# Two Helices on an ArsR-Type Domain: A Study in Interface Chemistry

## The starting design and how it sits

The target is an HTH arsR-type domain-containing protein from Candidatus Lokiarchaeota archaeon. Domains of this type are best known as DNA-binding modules of transcriptional regulators. The binder is a minibinder of 78 residues, folded as two helices joined by a loop. The structures and binding effects described here were all computed, not measured in a laboratory, so whether any of these designs really binds is unknown.

Target sequence: MEESKKDKIRLIKKQFRKNTIYKFLQENMEIIANEDRFLILNLLNEKPCLLSDIEEALKKSQPSISHHLRILEKQNLIESNQKGKFKEYSISKQSFEKLLSIWNQWFHEIRLKDF

Starting binder sequence: DEDDDDDEDELEELLDEALYMLYRAIDAFERYKKAQKEESSSGGDKEAKELESKEIILVLRYMKKAFKALMKLMLLDD

Co-folded model of the target and the binder:
Amino acid sequence: MEESKKDKIRLIKKQFRKNTIYKFLQENMEIIANEDRFLILNLLNEKPCLLSDIEEALKKSQPSISHHLRILEKQNLIESNQKGKFKEYSISKQSFEKLLSIWNQWFHEIRLKDF
Amino acid sequence: DEDDDDDEDELEELLDEALYMLYRAIDAFERYKKAQKEESSSGGDKEAKELESKEIILVLRYMKKAFKALMKLMLLDD
Repeated sequence: MEESKKDKIRLIKKQFRKNTIYKFLQENMEIIANEDRFLILNLLNEKPCLLSDIEEALKKSQPSISHHLRILEKQNLIESNQKGKFKEYSISKQSFEKLLSIWNQWFHEIRLKDF
Repeated sequence: DEDDDDDEDELEELLDEALYMLYRAIDAFERYKKAQKEESSSGGDKEAKELESKEIILVLRYMKKAFKALMKLMLLDD
């Protein structure tokens, strides 16, 4: 393995262990990587949904889906809007744009350190 | 087969995979921003919204793959 590539791998590992911004990025990606939460995000990306819409689409129990929605909402990856007795959930485009900009900055930083 | 040179090769492959998947995610994100701009112009709103939605799905998918490769990289000995 090339010496500069070994240095890049060491930098990546150091950044993920010690840098709070990259740790925040890692935490967000762990939440997104869960298969049920990923499907929920894809569904909400197409249109806002009620809990019953998500339950019907995923064919999972309401407690299971409510658990996932709470995790996603606590991480600000989705938003809810109270409409009478029901909550309508939607993807937080602003939060995803912010997350992607952090990933993009990290990606360019890694490429620039290839010296 | 698995203890010496294979570890270094696997580290390199995981890094290459992670960077490639991030490149694909960024490329899809640029198309998302382009579709978002077209949506605000009106006239083709429905088609622009469908493209916008498809590009976000691709961004999420590529980010997930990049993250999985990075986590494997973090678990391997250096």

In the starting model, both binder helices lay against helical parts of the target. Binder helix 1 began with a run of acidic residues near the lysines of the target's first helix: E8 formed a salt bridge with target K6, and D16 formed one with target K5. Farther along, L19, L22 and I26 packed against target F107, with L22 also meeting W103 and W106. F29 rested on target E97 and L100.

Binder helix 2 supplied much of the greasy contact. L60 packed on target F38 and F96, M63 on M29, L99, L100 and W103, and F67 on Q26, M29, E30 and A33. S53 hydrogen-bonded to target N45 through both its backbone and its side chain. At the far end, L73 touched target I9, M74 packed on K13, F16 and R17, and D78 formed a salt bridge with K13. The interface therefore combined a hydrophobic middle with charged edges.

## The ends of the helices: positions 12 and 73

The first variant carried E12P, near the start of binder helix 1. E12 had packed on target K5, an acid beside a base. The replacement is predicted to be neutral, and the parent was kept. P12 packed on target E2 instead, and binder L70 lost its contact with F16. Proline usually disturbs a helix, but this site lies near the helix's beginning, which may be why the modelled cost was so small.

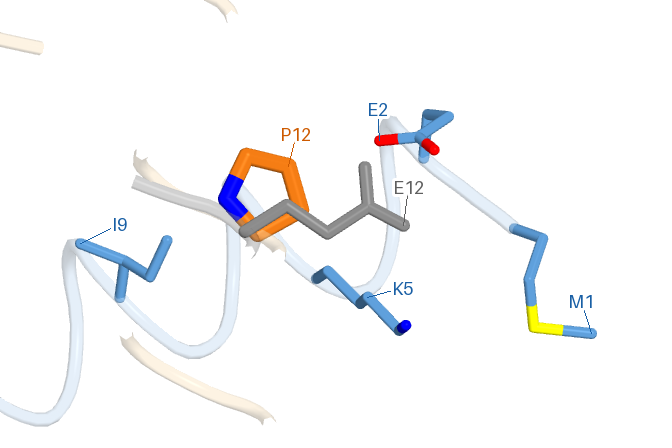
The binder's old side chain is gray, the new one orange and the target's residues blue in this close-up of E12P, with target residues M1, E2, K5 and I9. The close-ups each come from a single predicted structure, whose polar contacts are dashed; some don't hold up in repeat predictions, and the text doesn't count them.

The next variant carried L73M, near the end of binder helix 2, where L73 had packed on target I9. By the calculation this was harmless but no improvement, so L73 stayed. M73 reached both I9 and I12, and its backbone hydrogen-bonded to target K13, while S53 lost its side-chain hydrogen bond to N45. Leucine and methionine are both hydrophobic and similar in bulk, which probably explains the small difference.

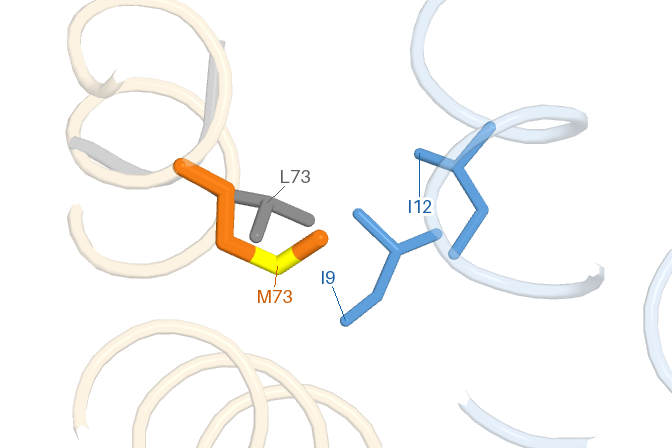
A close-up of L73M with target residues I9 and I12.

## Facing F107 and F38: positions 19 and 60

L19N replaced a greasy side chain in the middle of binder helix 1 with a polar one. L19 had packed on target F107. The predicted effect was strongly positive, and N19 was carried forward into a new parent. N19 still packed on F107, but the whole binder shifted in its pose. L11 now packed on K5 and K8, and A18 joined the contact with F107. In exchange, the E8 salt bridge with K6 was lost, as were the contacts of E12 with K5 and of L15 with I9. Because so much moved at once, the contacts do not show why asparagine was preferred.

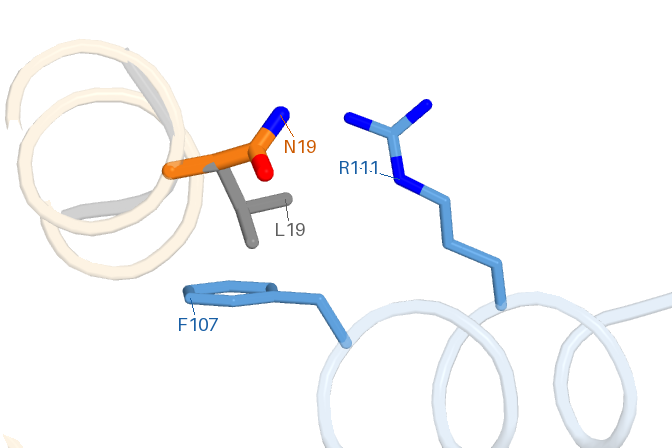
A close-up of L19N, with the old binder laid onto the new pose, and target residues F107 and R111.

A double variant followed, L60F with L73M. In the parent, L60 packed on target F38, L41, N42 and F96, while L73 packed on I12. The pair was strongly disfavored by the calculation, and neither replacement was kept. F60 packed on I32, F96 and L99, giving up F38, L41 and N42. M73 made only glancing contact with I9, I12 and K13. The pose shifted again, and L22 and I26 each lost a contact. A larger, rigid ring may have fitted poorly where leucine had sat, but this variant alone cannot divide the blame between the two replacements.

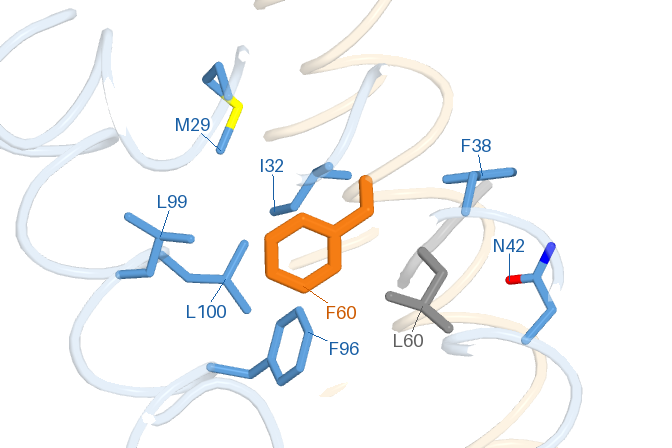
A close-up of L60F with target residues M29, I32, F38, N42, F96, L99 and L100.

## The pocket by Y22 and the acidic stretch: positions 67 and 9

The next variant paired D9H with F67W. D9, in the acidic opening of binder helix 1, formed a salt bridge with target K5. F67, on binder helix 2, packed on target M29, E30 and A33. Together the replacements are predicted to be beneficial, and both H9 and W67 entered the parent. H9 made no steady contact with the target. W67 packed on Y22, L25, Q26, M29 and W103, a largely hydrophobic and aromatic set. The larger aromatic surface of tryptophan is a plausible source of the gain, although this variant did not separate it from the change at position 9.

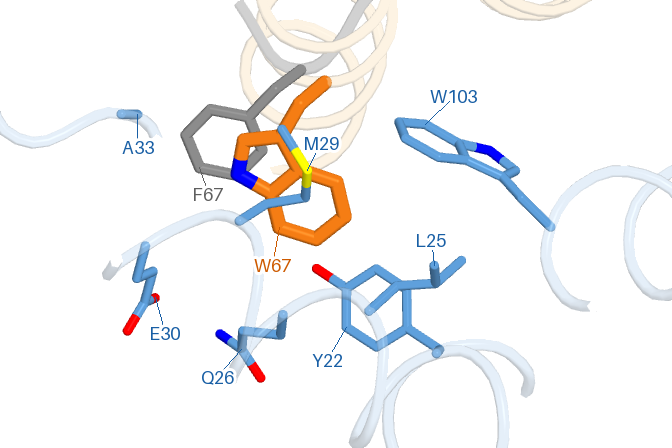
A close-up of F67W with target residues Y22, L25, Q26, M29, E30, A33 and W103.

Position 9 was then changed alone, by H9E, which restored an acid there. H9 had no steady contact to lose. The replacement is predicted to be deleterious, and H9 remained. E9 touched nothing steadily either, while binder E52 gained a salt bridge with target K93. The contacts do not explain the loss.

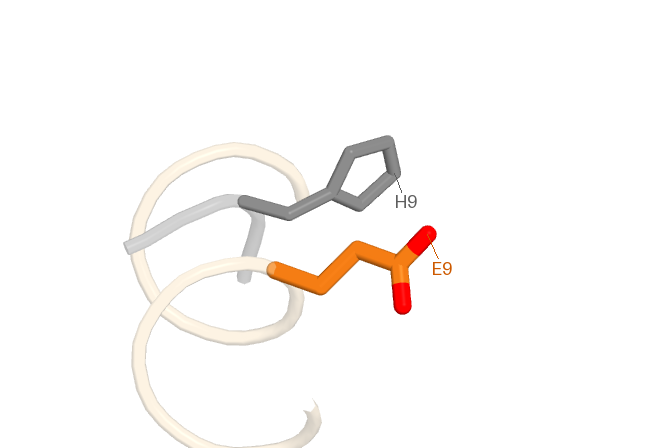
A close-up of H9E, where no target residue lies close enough to be drawn.

## The W103 and F107 surface: positions 22, 66 and 75

L22K put a positive charge in the middle of binder helix 1. L22 had packed on target W103, N104 and F107. The predicted effect was strongly negative, and L22 was retained. The side chain of K22 hydrogen-bonded to the backbone of target F107 and I110 and packed on both residues, but the contact with W103 was gone. The likely reason is that a charged side chain is a poor substitute for a greasy one beside these aromatics, even when it finds hydrogen-bonding partners.

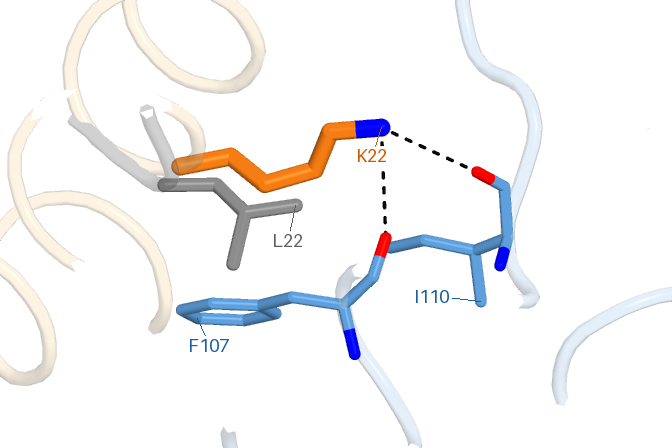
A close-up of L22K, with the old binder laid onto the new pose, and target residues F107 and I110.

Two replacements on binder helix 2, A66I and L75K, were then made together. A66 packed on target W103, and L75 only grazed K13. The calculation strongly disfavored the pair, and the parent kept A66 and L75. I66 still packed on W103, K75 had no steady contact, and the pose shifted. L11 lost I12, I26 lost L100, and Y32 lost K93. The added bulk at 66 may have forced the helices to move, but K75 also brought a positive charge near target K13, and the variant does not separate the two.

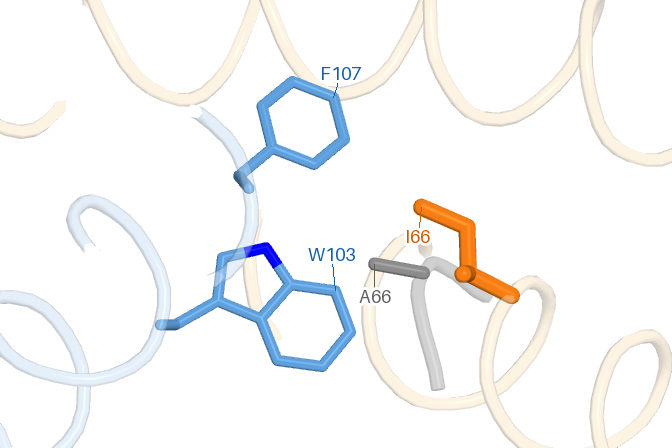
A close-up of A66I with target residues W103 and F107.

## Around F16 and the target's lysines: positions 73 and 8

L73M was tried again, now in a parent carrying N19, H9 and W67. In this setting L73 packed on target F16 rather than on I9. This time the replacement is predicted to be helpful, and M73 was carried forward. M73 also packed on F16. Elsewhere, F29 and I56 gained contact with K93, and S53 regained its side-chain hydrogen bond to N45, while L76 and D78 lost I9. Methionine's flexible side chain may suit an aromatic neighbor such as F16, an inference compatible with the neutral result when position 73 met I9 instead.

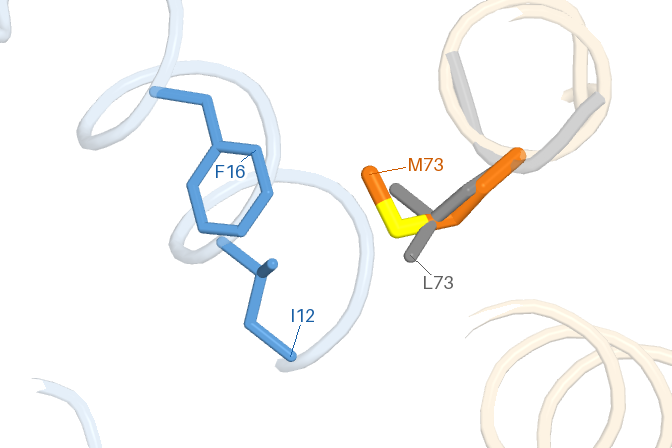
A close-up of L73M with target residues I12 and F16.

E8I removed an acid from the first part of binder helix 1. E8 had packed on target K5 and formed a salt bridge with K8. The predicted effect was positive, and I8 joined the parent. I8 packed on K8 and I9. A greasy side chain can pair with I9 and with the hydrocarbon part of a lysine, which may have outweighed the lost salt bridge.

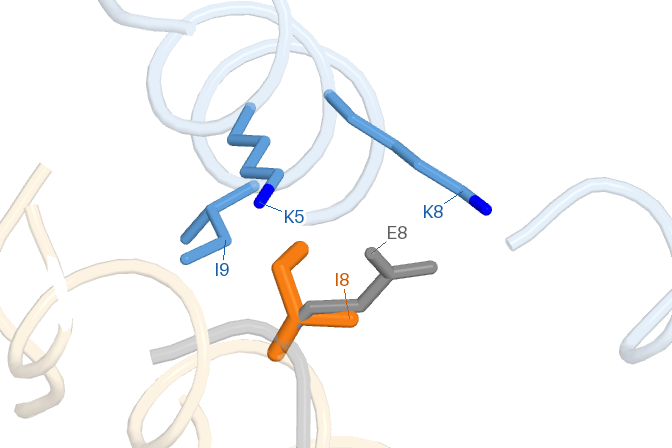
A close-up of E8I with target residues K5, K8 and I9.

## The middle of helix 2: positions 67, 60 and 53

W67Y exchanged one aromatic residue for a smaller one with a hydroxyl group. W67 packed on target Y22, L25, Q26, M29 and W103. The replacement is predicted to be harmful, and W67 stayed. Y67 packed on Q26, M29 and E30 and hydrogen-bonded to E30, but it no longer met Y22, L25 or W103. Neighboring L70 and M71 also lost contact with F107 and Y22, respectively. The smaller ring probably covered less of the hydrophobic pocket, and one hydrogen bond did not make up for that.

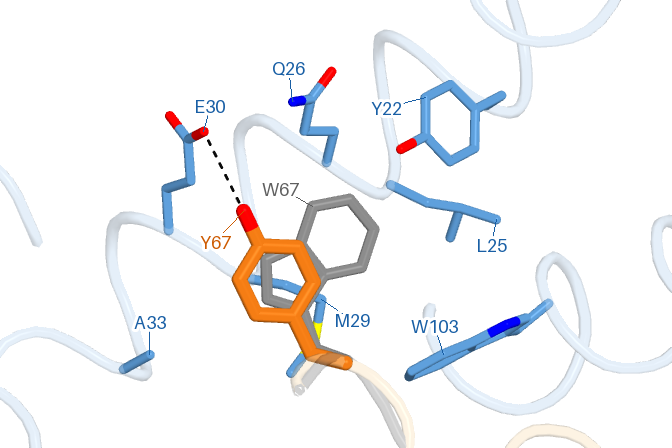
A close-up of W67Y with target residues Y22, L25, Q26, M29, E30, A33 and W103.

L60F was next tested by itself. L60 packed on target F38, L41, N42 and F96. The calculation again disfavored phenylalanine strongly, and the parent did not change. F60 kept all four of those neighbors and added I91, while F29 and I56 lost their contacts with K93. More contact was thus not a better fit. The bulkier, stiffer ring may strain a space that leucine fills comfortably, which would also agree with the earlier double variant.

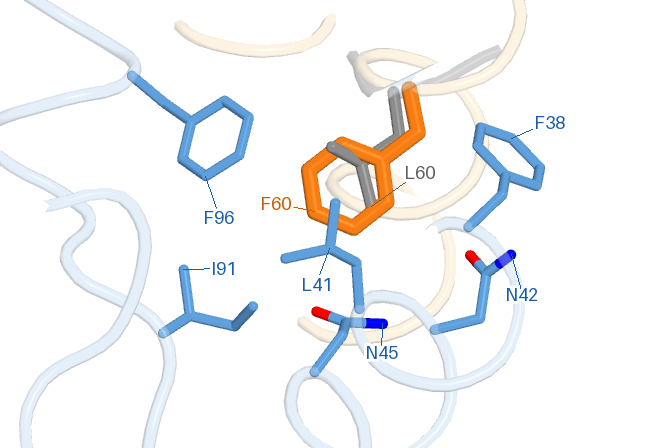
A close-up of L60F with target residues F38, L41, N42, N45, I91 and F96.

The following variant combined S53Q with W67Y. S53 hydrogen-bonded to target N45 through both backbone and side chain, and W67 filled the pocket described above. The predicted effect was strongly negative, and both replacements were dropped. The backbone of Q53 kept its hydrogen bond to N45, while its side chain turned to the backbone of E46. Y67 packed on M29, E30 and A33. Contacts of A18 and L70 with F107, and of I26 with L100, disappeared. The loss of aromatic surface at 67 is again a likely contributor, though the share owed to Q53 could not be read from this pair.

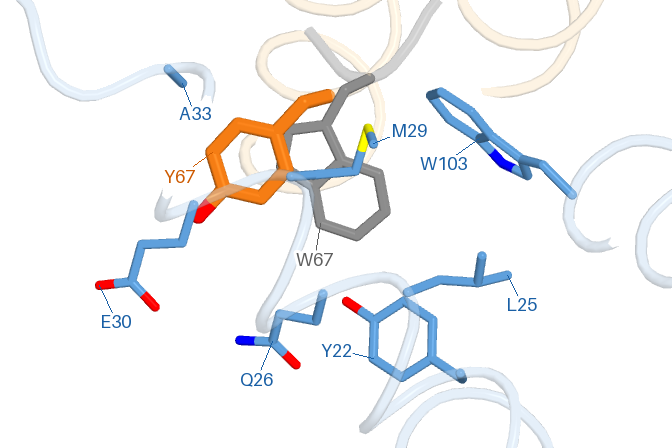
A close-up of W67Y with target residues Y22, L25, Q26, M29, E30, A33 and W103.

## W103 and the outer edges: positions 66, 12 and 61

A66M enlarged the small residue that packed on target W103. The replacement is predicted to be strongly deleterious, and A66 was kept. M66 packed on both W103 and F107, but L11 lost I12, A18 lost F107, and I26 lost L100. The helices probably sit too close to the target here to admit a long side chain without disturbing their neighbors. This variant isolates position 66, which the earlier pair with L75K could not do.

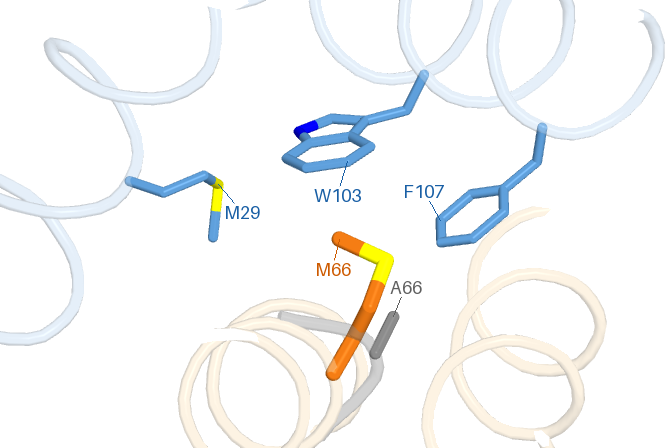
A close-up of A66M with target residues M29, W103 and F107.

E12I returned to position 12, where E12 now had no steady target contact. The replacement is predicted to be neutral, and E12 remained. I12 made no steady contact either. Binder Y23 gained a hydrogen bond to target H108, while D78 lost its packing on R10. With nothing at the site for a greasy side chain to grip, little change is unsurprising.

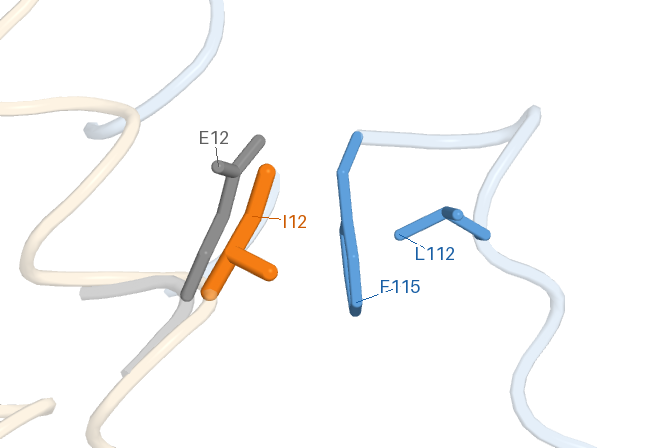
A close-up of E12I with target residues L112 and F115.

R61S shortened a charged side chain on binder helix 2 that only brushed target F38. The calculation found it harmless, with no reason to replace the parent. S61 brushed F38 in the same way. A side chain that contributes so little contact probably has little to lose.

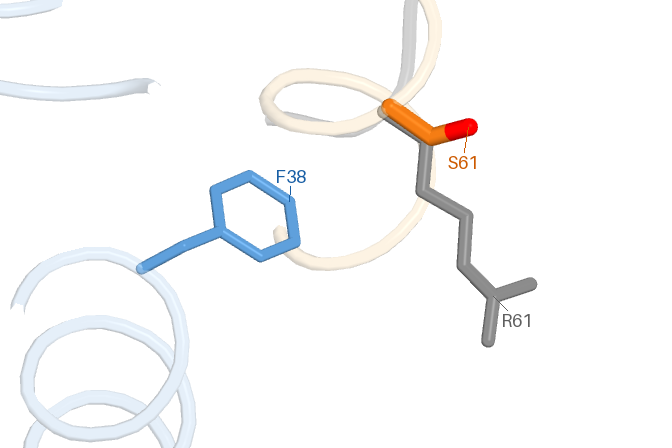
A close-up of R61S with target residue F38.

## L100 and N45: positions 25, 53, 57 and 61

A25S added a single hydroxyl group to binder helix 1, where A25 lightly touched target L100. It was strongly disfavored by the calculation, and A25 stayed. S25 touched L100 just as lightly, while F29 and I56 lost contact with K93. A polar group beside a greasy leucine may be unwelcome, but the contacts do not account for an effect this large.

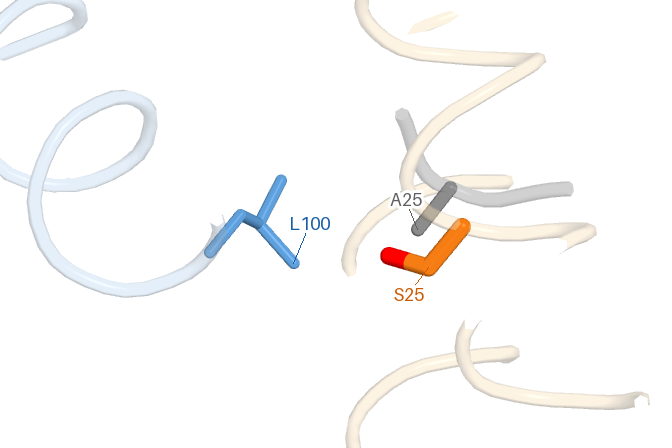
A close-up of A25S with target residue L100.

S53Q was then examined alone, with S53 still hydrogen-bonding to target N45 through backbone and side chain. It is predicted to be neutral, and S53 was retained. The backbone of Q53 held its bond to N45, and its side chain hydrogen-bonded to the backbone of E46 and packed on that residue. L70 lost F107. One polar partner seems to have replaced another. The result also suggests that Q53 by itself was not the main burden in the earlier pair with W67Y.

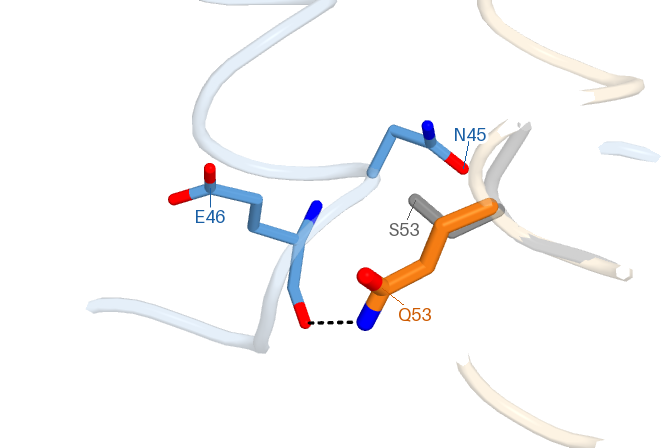
A close-up of S53Q with target residues N45 and E46.

The last variant joined I57V to R61S. I57 grazed target N42 and N45, and R61 grazed F38. Together they are predicted to be harmless, and the parent stood. V57 and S61 kept the same light contacts, and binder D4 gained packing on K5. Both replacements lay where the target was hardly touched, which fits the small effect.

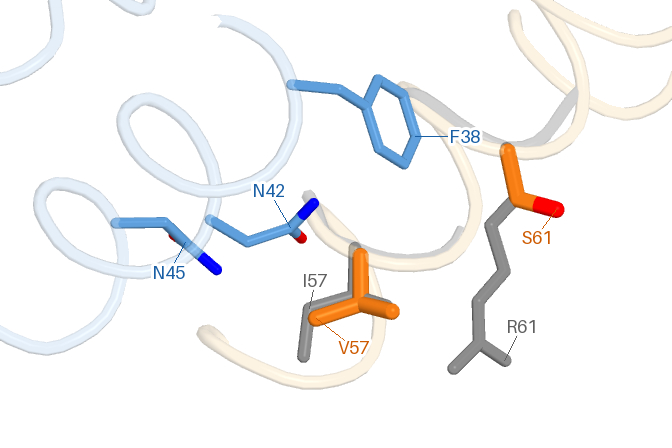
A close-up of I57V and R61S with target residues F38, N42 and N45.

## The final design

The best design overall was the parent that carried E8I, D9H, L19N, F67W and L73M. Its predicted binding is far better than that of the starting design, and its modelled interface is a confident one.

Final binder sequence: DEDDDDDIHELEELLDEANYMLYRAIDAFERYKKAQKEESSSGGDKEAKELESKEIILVLRYMKKAWKALMKMMLLDD

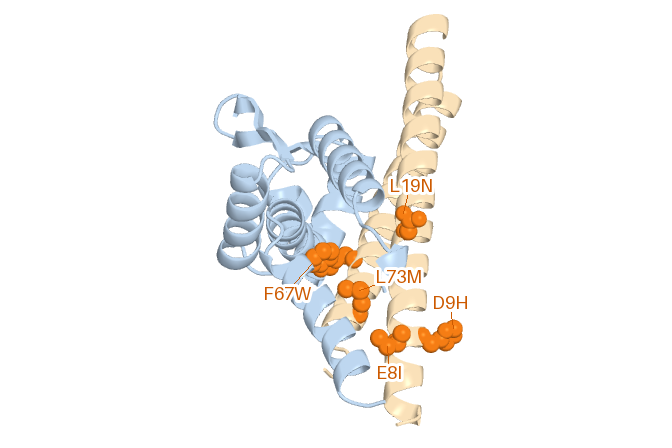
The whole final complex, with the target pale blue, the binder pale orange, and the side chains that differ from the start, at positions 8, 9, 19, 67 and 73, as orange spheres.

## What this target wants from a binder

The predictions favor a hydrophobic center that fits closely. On binder helix 1, position 22 calls for a greasy side chain against target W103, N104 and F107, and leucine was strongly preferred to lysine. Position 25, near L100, favored alanine over serine. Position 19 favored asparagine over leucine beside F107, although the accompanying shift in pose leaves the reason open.

On binder helix 2, position 67 wants a broad aromatic side chain for the pocket formed by Y22, L25, Q26, M29 and W103. Tryptophan was preferred to tyrosine, while its advantage over phenylalanine was seen only together with D9H. Position 60 favored leucine over phenylalanine among F38, L41, N42 and F96. Position 66 should stay small beside W103: methionine was strongly disfavored, and isoleucine fared badly in company with L75K. Methionine at 73 was favored when F16 was its neighbor, but not in every setting.

At the edges, the predictions reward selective use of charge. Isoleucine at 8 was favored over a glutamate that had a salt bridge, and histidine at 9 over glutamate, for reasons the contacts do not reveal. The final model still keeps acids near target lysines, with D5 by K5 and D78 by K13, and sets K33 against E97. Position 53 can reach N45 through its backbone with either serine or glutamine. Positions 12 and 61 tolerated their replacements, and valine at 57 was tolerated alongside R61S.

What the predictions advise against is a charge in the greasy center, extra bulk at 60 or 66, and a polar group at 25. They also warn against judging a replacement by its contacts alone, since F60 and M66 both touched more of the target and were still strongly disfavored.